The starting design is an antibody Fv set against a multiubiquitin domain-containing protein from Actinomycetes, or possibly one domain of it.

Target: MTATASTVKGKPNTVINIHINDEHYKVTRGAMTGAELAQLAGVPVGNQLFLEVPGAGDDRPIAPAETVELKSGMRFYDVPVGNLG

Starting design: VH: QVQLKESGPGLVAPSQSLSITCTVSGLIESLRLMNWVRQPPGKGLEWLGMILPNGKKLYNSTLKSRLSISKDNSKSQIFLKMNSLQTIDDARYYCVRIGVKDFSFEYWGQGTLVTVSA VL: QAVVTQESALTTSPGETVTLTCRSSTGAVTTGNYPNWVQEKPDHLFTGLIGANLNPVPGVPARFSGSLIGDKAALTITGAQTEDEAIYFCALAINGQYVFGGGTKLTVL

A model of the two together, with the target as the first chain:
């Protein structure tokens, strides 16, 4: 399929390859919220999702309602926050 | 394969400071949650502290005034500093990485032995 | 100061089922205490067995399982093997820190 055929009226269906808790996911959406990412990977409600940040910076916490623009190669993981919070 | 290696001074004089570096190799991901744990000779494990992915630090409350944990994400290194060492601080010191999903104490270094000479 | 208590020693035989327990001085152990189990073998060989989700860490033999029994965390070895002779530590998250138990020496005869 050529890219031209998929772009006539809306965003083309683009496969984006991400990891959540080191598992591979193929998604066709360009953006997802923290809650949607957590649901995709079966992350317990209430755990803190992080986006890995390459290099010197700290990993980015992702709020449940926060929209993340997705790019292939992104890696996410969750951390319990209860008695360690 | 992920490997953790502690590098420390071996011998420390009483009342001096301890500095240990944990170097993590084989990672394609970030450091995530990293811990320091020690085991005095012939005794059990004692958790010292943790550095969270956003840089927040948690410490064993009984040792907190003497501890400092930090990291260098770009070098995949975690640091432990402990002040005012006494012979009760003799132990093998370990860095430990938490596994994702199961939040286990999954990855252990070989540990580095620290002896405080009396 | 929270104290985490384990049996000091247990003896079992190959093929038997044995359960190790982990008690908190602060109250009943729940999933919010993120109970963890770690095995120590000679010489200072530490292996994570059970994570906070109560399931075995990937690669850990299926005979190891974690649970909550009454007010305690528990590690059950179903069909103990001679190589399971080791010291087993539990750790509980309490008030912003982990606390290790004193460890259980398991002997398999």
């Amino acid at each position: 399929m050529t890219a031209t055929a998929s772009t006539v009226k809306g965003k083309p269906n683009t496969v984006i390859n991400i990891h959540i808790n080191d598992e591979h996911y193929k998604v066709t959406r360009g953006a997802m919220t923290g809650a949607e990412l957590a649901q995709l990977a079966g992350v317990p409600v209430g755990n803190q999702l992080f986006l890995e940040v390459p290099g010197a910076g700290d990993d980015r916490p992702i709020a449940p309602a926060e929209t993340v623009e997705l790019k292939s190669g992104m890696r996410f993981y969750d951390v319990p926050v209860g008695n360690l919070g | 394969q992920v490997q953790l290696k502690e590098s420390g001074p071996g011998l420390v004089a009483p009342s001096q400071s301890l500095s240990i570096t944990c170097t993590v190799s084989g990672l394609i991901e970030s450091l995530r949650l990293m811990n320091w744990v020690r085991q005095p000779p012939g005794k059990g494990l004692e958790w010292l502290g943790m550095i969270l992915p956003n840089g927040k630090k948690l410490y064993n409350s009984t040792l907190k005034s003497r501890l400092s944990i930090s990291k260098d994400n770009s070098k995949s290194q975690i640091f432990l500093k402990m002040n005012s060492l006494q012979t009760i601080d003799d132990a093998r010191y370990y860095c430990v990485r938490i596994g994702v999903k199961d939040f286990s104490f999954e990855y252990w270094g070989q540990g580095t032995l620290v002896t405080v000479s009396a | 100061q929270a104290v985490v208590t384990q049996e000091s020693a247990l003896t079992t035989s190959p093929g038997e089922t044995v359960t190790l327990t982990c008690r908190s001085s602060t109250g009943a152990v729940t999933t919010g205490n993120y109970p963890n189990w770690v095995q120590e073998k000679p010489d200072h060989l530490f292996t994570g067995l059970i994570g906070a989700n109560l399931n075995p860490v990937p690669g850990v033999p299926a005979r190891f399982s974690g649970s909550l029994i009454g007010d305690k965390a528990a590690l059950t070895i179903t069909g103990a093997q001679t190589e399971d002779e080791a010291i087993y530590f539990c750790a509980l998250a309490i008030n912003g820190q982990y606390v290790f138990g004193g460890g259980t020496k398991l002997t398999v005869l």

Residues are numbered sequentially along each chain, not by an antibody scheme. All structures and binding effects here are computational estimates that experiments would have to confirm.

Heavy-chain CDR-H1 faces the target's acidic D22, E52 and D59, while heavy-chain P53 rests on the target's strand residues F50, Y77 and V79. The heavy-chain framework reaches the target's A56–D58 loop, and the light chain cradles its P80–L84 tail. This is the first working design, and each mutant is compared with the working design of the moment.

In your opinion, does heavy-chain L33→I + light-chain Y34→E push affinity up or down?

Prediction: Up. Heavy-chain I33 keeps leucine's contact with target V79. Light-chain E34 only grazes the tail, where tyrosine lay against target P80, G82 and L84 and hydrogen-bonded to G82. Heavy-chain I28 and M50 pick up target R75 and L84, respectively, but other contacts vanish, leaving the gain unexplained. Both mutations enter the working design.

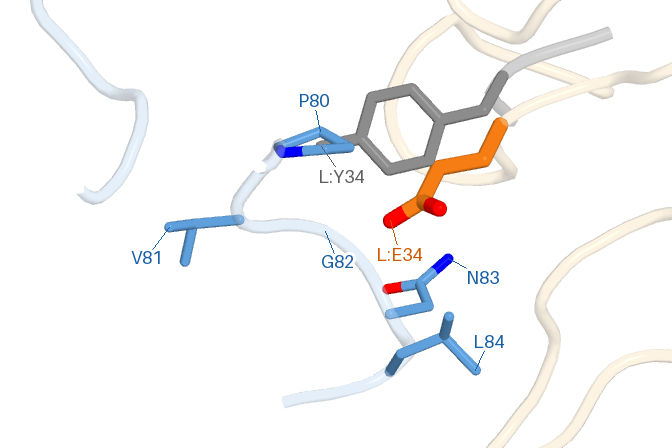
Light-chain Y34→E beside target P80–L84, with the old side chain gray, the new one orange and target residues blue. Throughout, dashed lines are the polar contacts of just the one model drawn; the text counts only contacts that most of the models share.

State whether light-chain P56→R + G96→K is favourable or unfavourable for binding.

Prediction: Neither; it looks neutral. Light-chain position 56 makes no lasting target contact either way, and light-chain K96 preserves glycine's main-chain hydrogen bond with target N83. Neither mutation is kept.

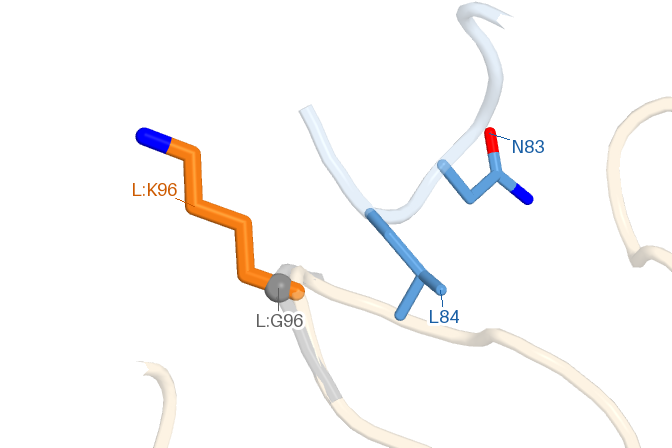
Light-chain G96→K beside target N83 and L84.

Tell me whether light-chain G32→A + G96→I affects binding.

Prediction: It seems to: binding weakens. Both glycines hydrogen-bond through their backbones to target N83, and both replacements lose that hold. Isoleucine branches close to the backbone and may suit this loop poorly, though alanine could share the blame. The working design stands.

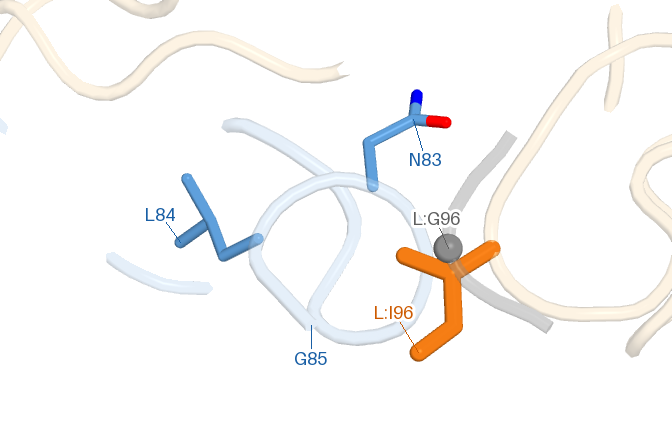
Light-chain G96→I beside target N83, L84 and G85.

For light-chain G96→V + Q97→I, indicate the direction of any change in binding.

Prediction: Downward: binding deteriorates. Valine, also β-branched, likewise loses the bond to target N83, suggesting that shape matters here. Light-chain I97 gives up a faint contact with target L84, where heavy-chain L52 replaces heavy-chain M50 and L58 as a partner. The mutant is dropped.

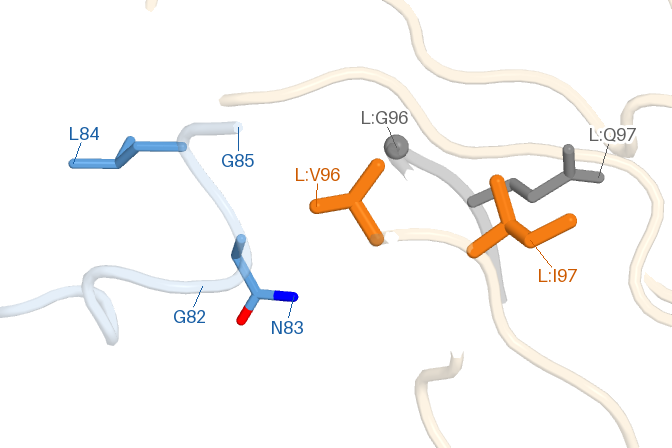
Light-chain G96→V + Q97→I beside target G82–G85.

Would you expect heavy-chain R32→S + N54→L to push affinity up or down?

Prediction: Down, sharply. In the working design, heavy-chain R32 forms salt bridges with target D22 and E52 and lies against Y77, whereas heavy-chain N54 only skims the target. The mutant cannot be placed reliably, so its contacts are unknown. Losing the long, positive side chain plausibly hurts, but leucine may too. Neither is kept.

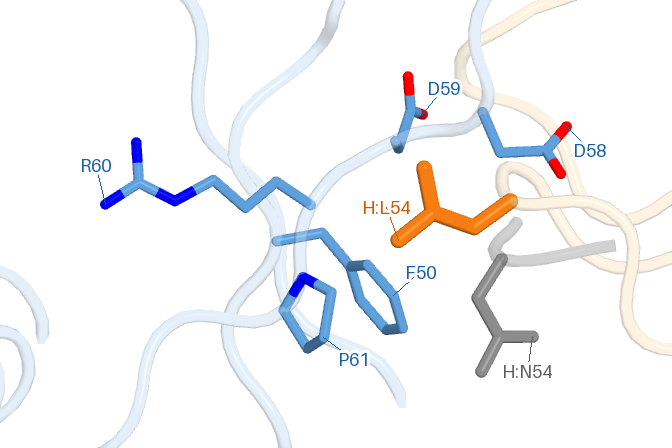
Heavy-chain N54→L, laid onto the earlier design's pose, beside target F50 and D58–P61.

State whether heavy-chain E29→K + R32→K + N54→D is favourable or unfavourable for binding.

Prediction: Unfavourable. Heavy-chain K32 retains target E52 and Y77 but loses D22. Heavy-chain K29 trades one like-charge neighbour, target D22, for another, R75, and heavy-chain S30 loses its backbone bond to target E52. These changes may outweigh the new packing of heavy-chain D54 on target F50 and P61. The working design stands.

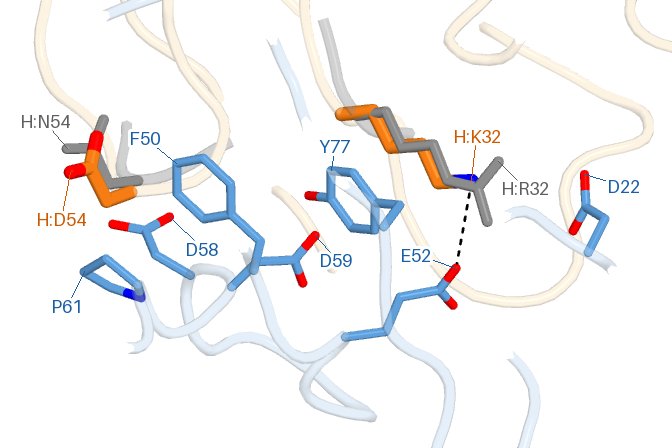
Heavy-chain R32→K + N54→D near target D22, F50, E52, P61 and Y77.

Tell me whether heavy-chain I28→D + F103→M affects binding.

Prediction: It seems to: binding weakens greatly. Heavy-chain D28 turns packing on target R75 into a salt bridge, but brings negative charge near target D22 and E52. Heavy-chain M103 keeps target P80 and loses D78, while the backbone bonds from heavy-chain S30 and P53 to target E52 and D59 disappear. Repulsion and the missing aromatic ring are both plausible causes. The mutant is dropped.

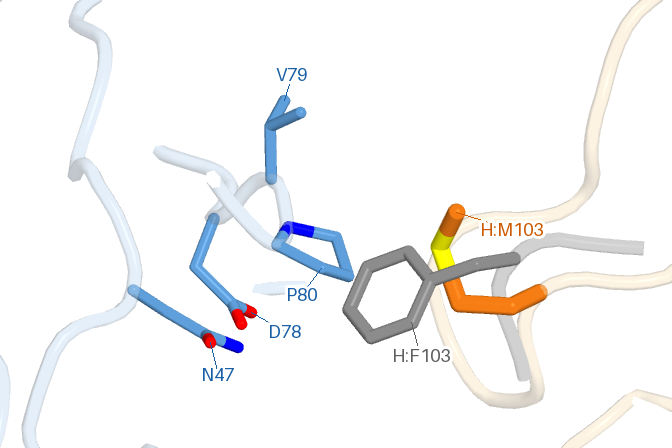
Heavy-chain F103→M beside target N47 and D78–P80.

For heavy-chain R32→Y + light-chain N33→I, indicate the direction of any change in binding.

Prediction: Steeply downward, with no dependable pose. Light-chain N33 only brushes target N83, so suspicion falls on heavy-chain R32: tyrosine offers neither its flexibility nor a positive charge for the acidic surroundings. Neither mutation is kept.

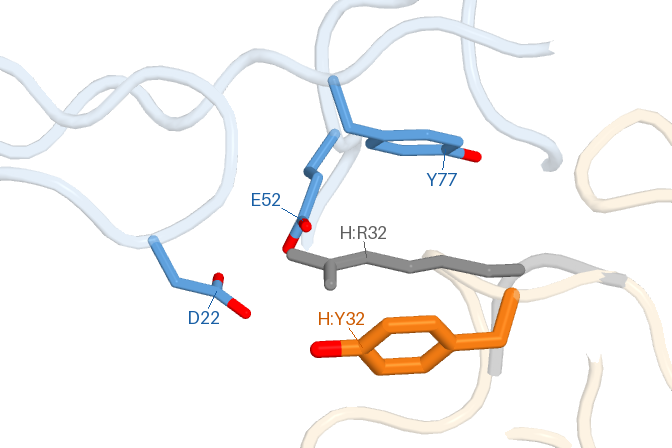
Heavy-chain R32→Y, laid onto the earlier design's pose, beside target D22, E52 and Y77.

In your opinion, does heavy-chain P53→F + light-chain N33→L push affinity up or down?

Prediction: Far down, again without a trustworthy pose. Heavy-chain P53 nestles against target F50 and Y77 and shares a main-chain hydrogen bond with D59. Phenylalanine may crowd this spot or reshape the loop, although replacing light-chain N33, common to this mutant and the previous one, could also matter. The working design stands.

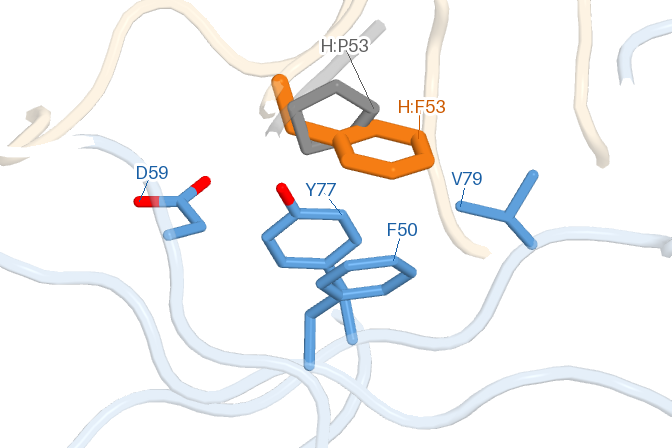
Heavy-chain P53→F beside target F50, D59, Y77 and V79.

State whether heavy-chain K101→S + light-chain E34→L is favourable or unfavourable for binding.

Prediction: Favourable. Light-chain L34 settles against target P80, G82 and L84, a largely nonpolar surface that glutamate hardly reached. Heavy-chain F103 gains target L84 while losing D78, and light-chain A93 gains target N83. Better packing probably outweighs the salt bridge to target E23 lost with heavy-chain K101. Both mutations join the working design.

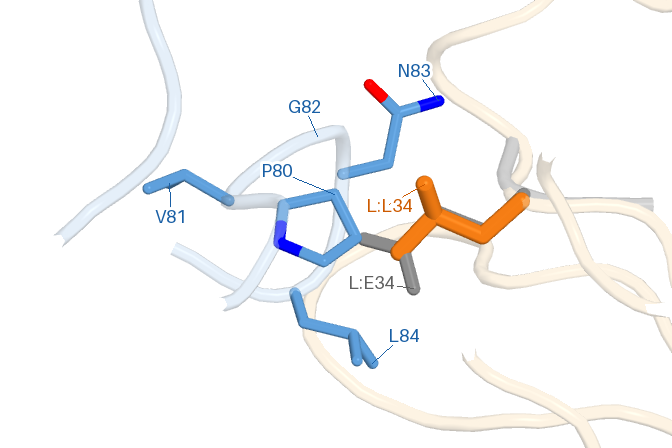
Light-chain E34→L beside target P80–L84.

Tell me whether heavy-chain E29→K + S101→K + light-chain G96→K affects binding.

Prediction: It doesn't appear to. Heavy-chain K101 restores the salt bridge to target E23, and heavy-chain K29 removes a like-charge pairing with target D22. Light-chain K96 keeps its bond to target N83 and adds contact with G85. Losses elsewhere, including the backbone bond from heavy-chain S30 to target E52, may cancel these gains. Nothing is carried forward.

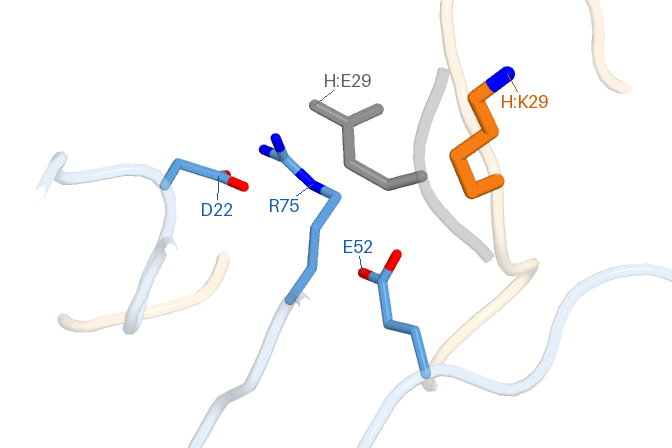
Heavy-chain E29→K near target D22, E52 and R75.

For light-chain G32→Y + G96→L + Y98→F, indicate the direction of any change in binding.

Prediction: Downward, by a wide margin. Yet light-chain Y32 and L96 keep their backbone bonds to target N83, and both L96 and F98 touch target L84. Light-chain A93 loses target N83, which hardly explains so large a fall. The mutant is dropped.

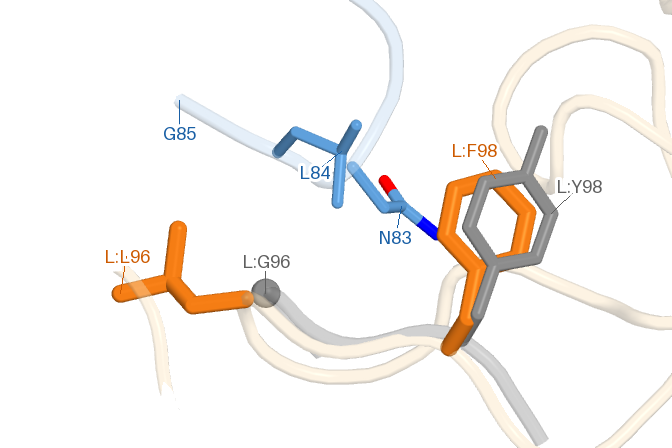
Light-chain G96→L + Y98→F beside target N83, L84 and G85.

Would you expect heavy-chain N54→L + light-chain L34→F to push affinity up or down?

Prediction: Down, markedly. Heavy-chain L54 gains packing on target F50 and P61, and light-chain F34 covers the same residues as leucine did. However, heavy-chain P53 loses its hold on target D59, and heavy-chain F103 leaves target V79. The new side chains may nudge their neighbours out of place. The working design stands.

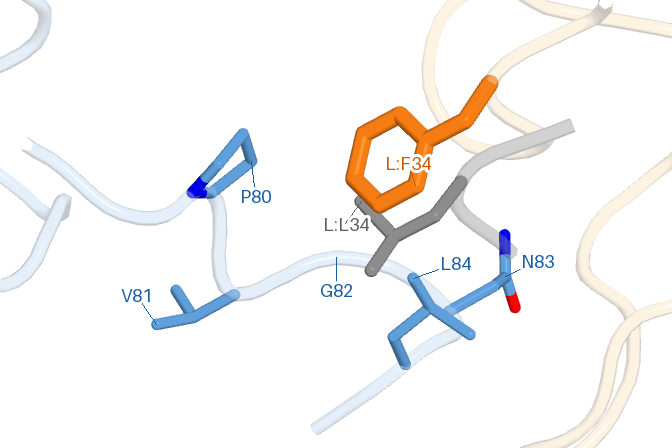
Light-chain L34→F beside target P80–L84.

State whether heavy-chain N54→D + V100→P + light-chain G32→S is favourable or unfavourable for binding.

Prediction: Favourable. Heavy-chain D54 packs on target F50 and P61, which asparagine did not manage, and light-chain S32 preserves the bond to target N83. Heavy-chain P100 gives up target N21 and Y77, and heavy-chain R32 loses its salt bridges, so those are evidently dispensable here. Aspartate also appeared in a weaker mutant, and the contacts do not single out a cause. All three mutations join the working design.

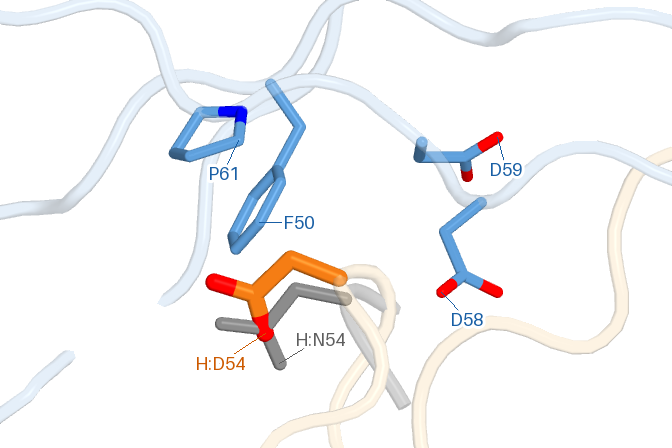
Heavy-chain N54→D beside target F50, D58, D59 and P61.

Tell me whether heavy-chain E29→P + S30→T + light-chain Y98→F affects binding.

Prediction: It seems to: binding weakens severely. Heavy-chain P29 removes the like-charge pairing with target D22, but heavy-chain T30 loses serine's bond to target D59, while still bonding to E52. Light-chain F98 stays on target L84, though light-chain S32 lets go of target N83. A distorted CDR-H1 or the missing tyrosine hydroxyl could be responsible. None is kept.

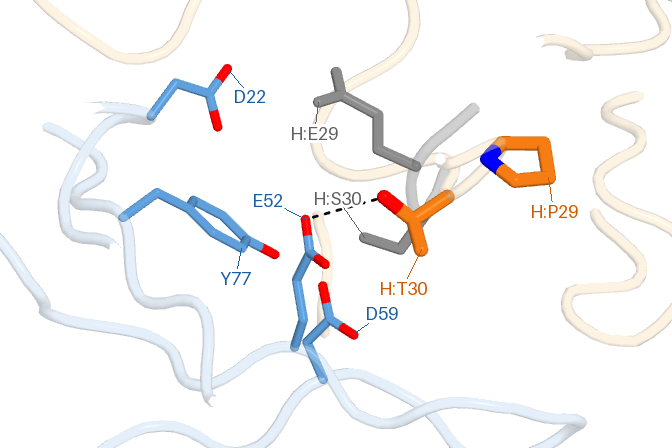
Heavy-chain S30→T + E29→P beside target D22, E52, D59 and Y77.

The best design overall carries heavy-chain L33→I + N54→D + V100→P + K101→S and light-chain G32→S + Y34→L. Its modelled interface is confident, and it is predicted to bind far better than the start.

Final design: VH: QVQLKESGPGLVAPSQSLSITCTVSGLIESLRIMNWVRQPPGKGLEWLGMILPDGKKLYNSTLKSRLSISKDNSKSQIFLKMNSLQTIDDARYYCVRIGPSDFSFEYWGQGTLVTVSA VL: QAVVTQESALTTSPGETVTLTCRSSTGAVTTSNLPNWVQEKPDHLFTGLIGANLNPVPGVPARFSGSLIGDKAALTITGAQTEDEAIYFCALAINGQYVFGGGTKLTVL

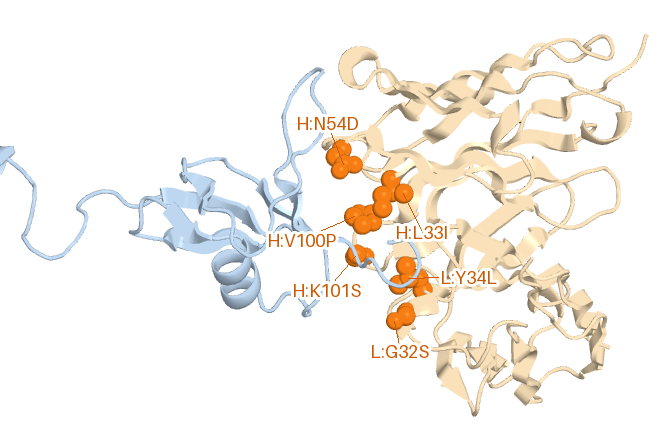
The final complex, with the target pale blue, the binder pale orange and side chains that differ from the start as orange spheres.

The predictions favor compact packing on the target's F50, Y77 and V79, supplied by heavy-chain P53, I33 and D54 and by the long side chain of heavy-chain R32. The target's E52 and D59 suit the small hydrogen-bonding heavy-chain S30, while its A56–D58 loop pairs with heavy-chain K71 and N73, which were never varied. Around the target's P80 and L84, the predictions favor hydrophobic cover from heavy-chain F103 and light-chain L34 and Y98, with light-chain S32 and G96 offering backbone hydrogen bonds to target N83.

They argue against replacing heavy-chain R32 or P53, acid at heavy-chain 28, leucine at heavy-chain 54, β-branching at light-chain 96, hydrophobic residues at light-chain 33 and phenylalanine at light-chain 34 or 98. Each was tried only alongside other mutations, so these warnings remain inferences. Overall, the models favor snug packing and preserved backbone hydrogen bonds over additional salt bridges.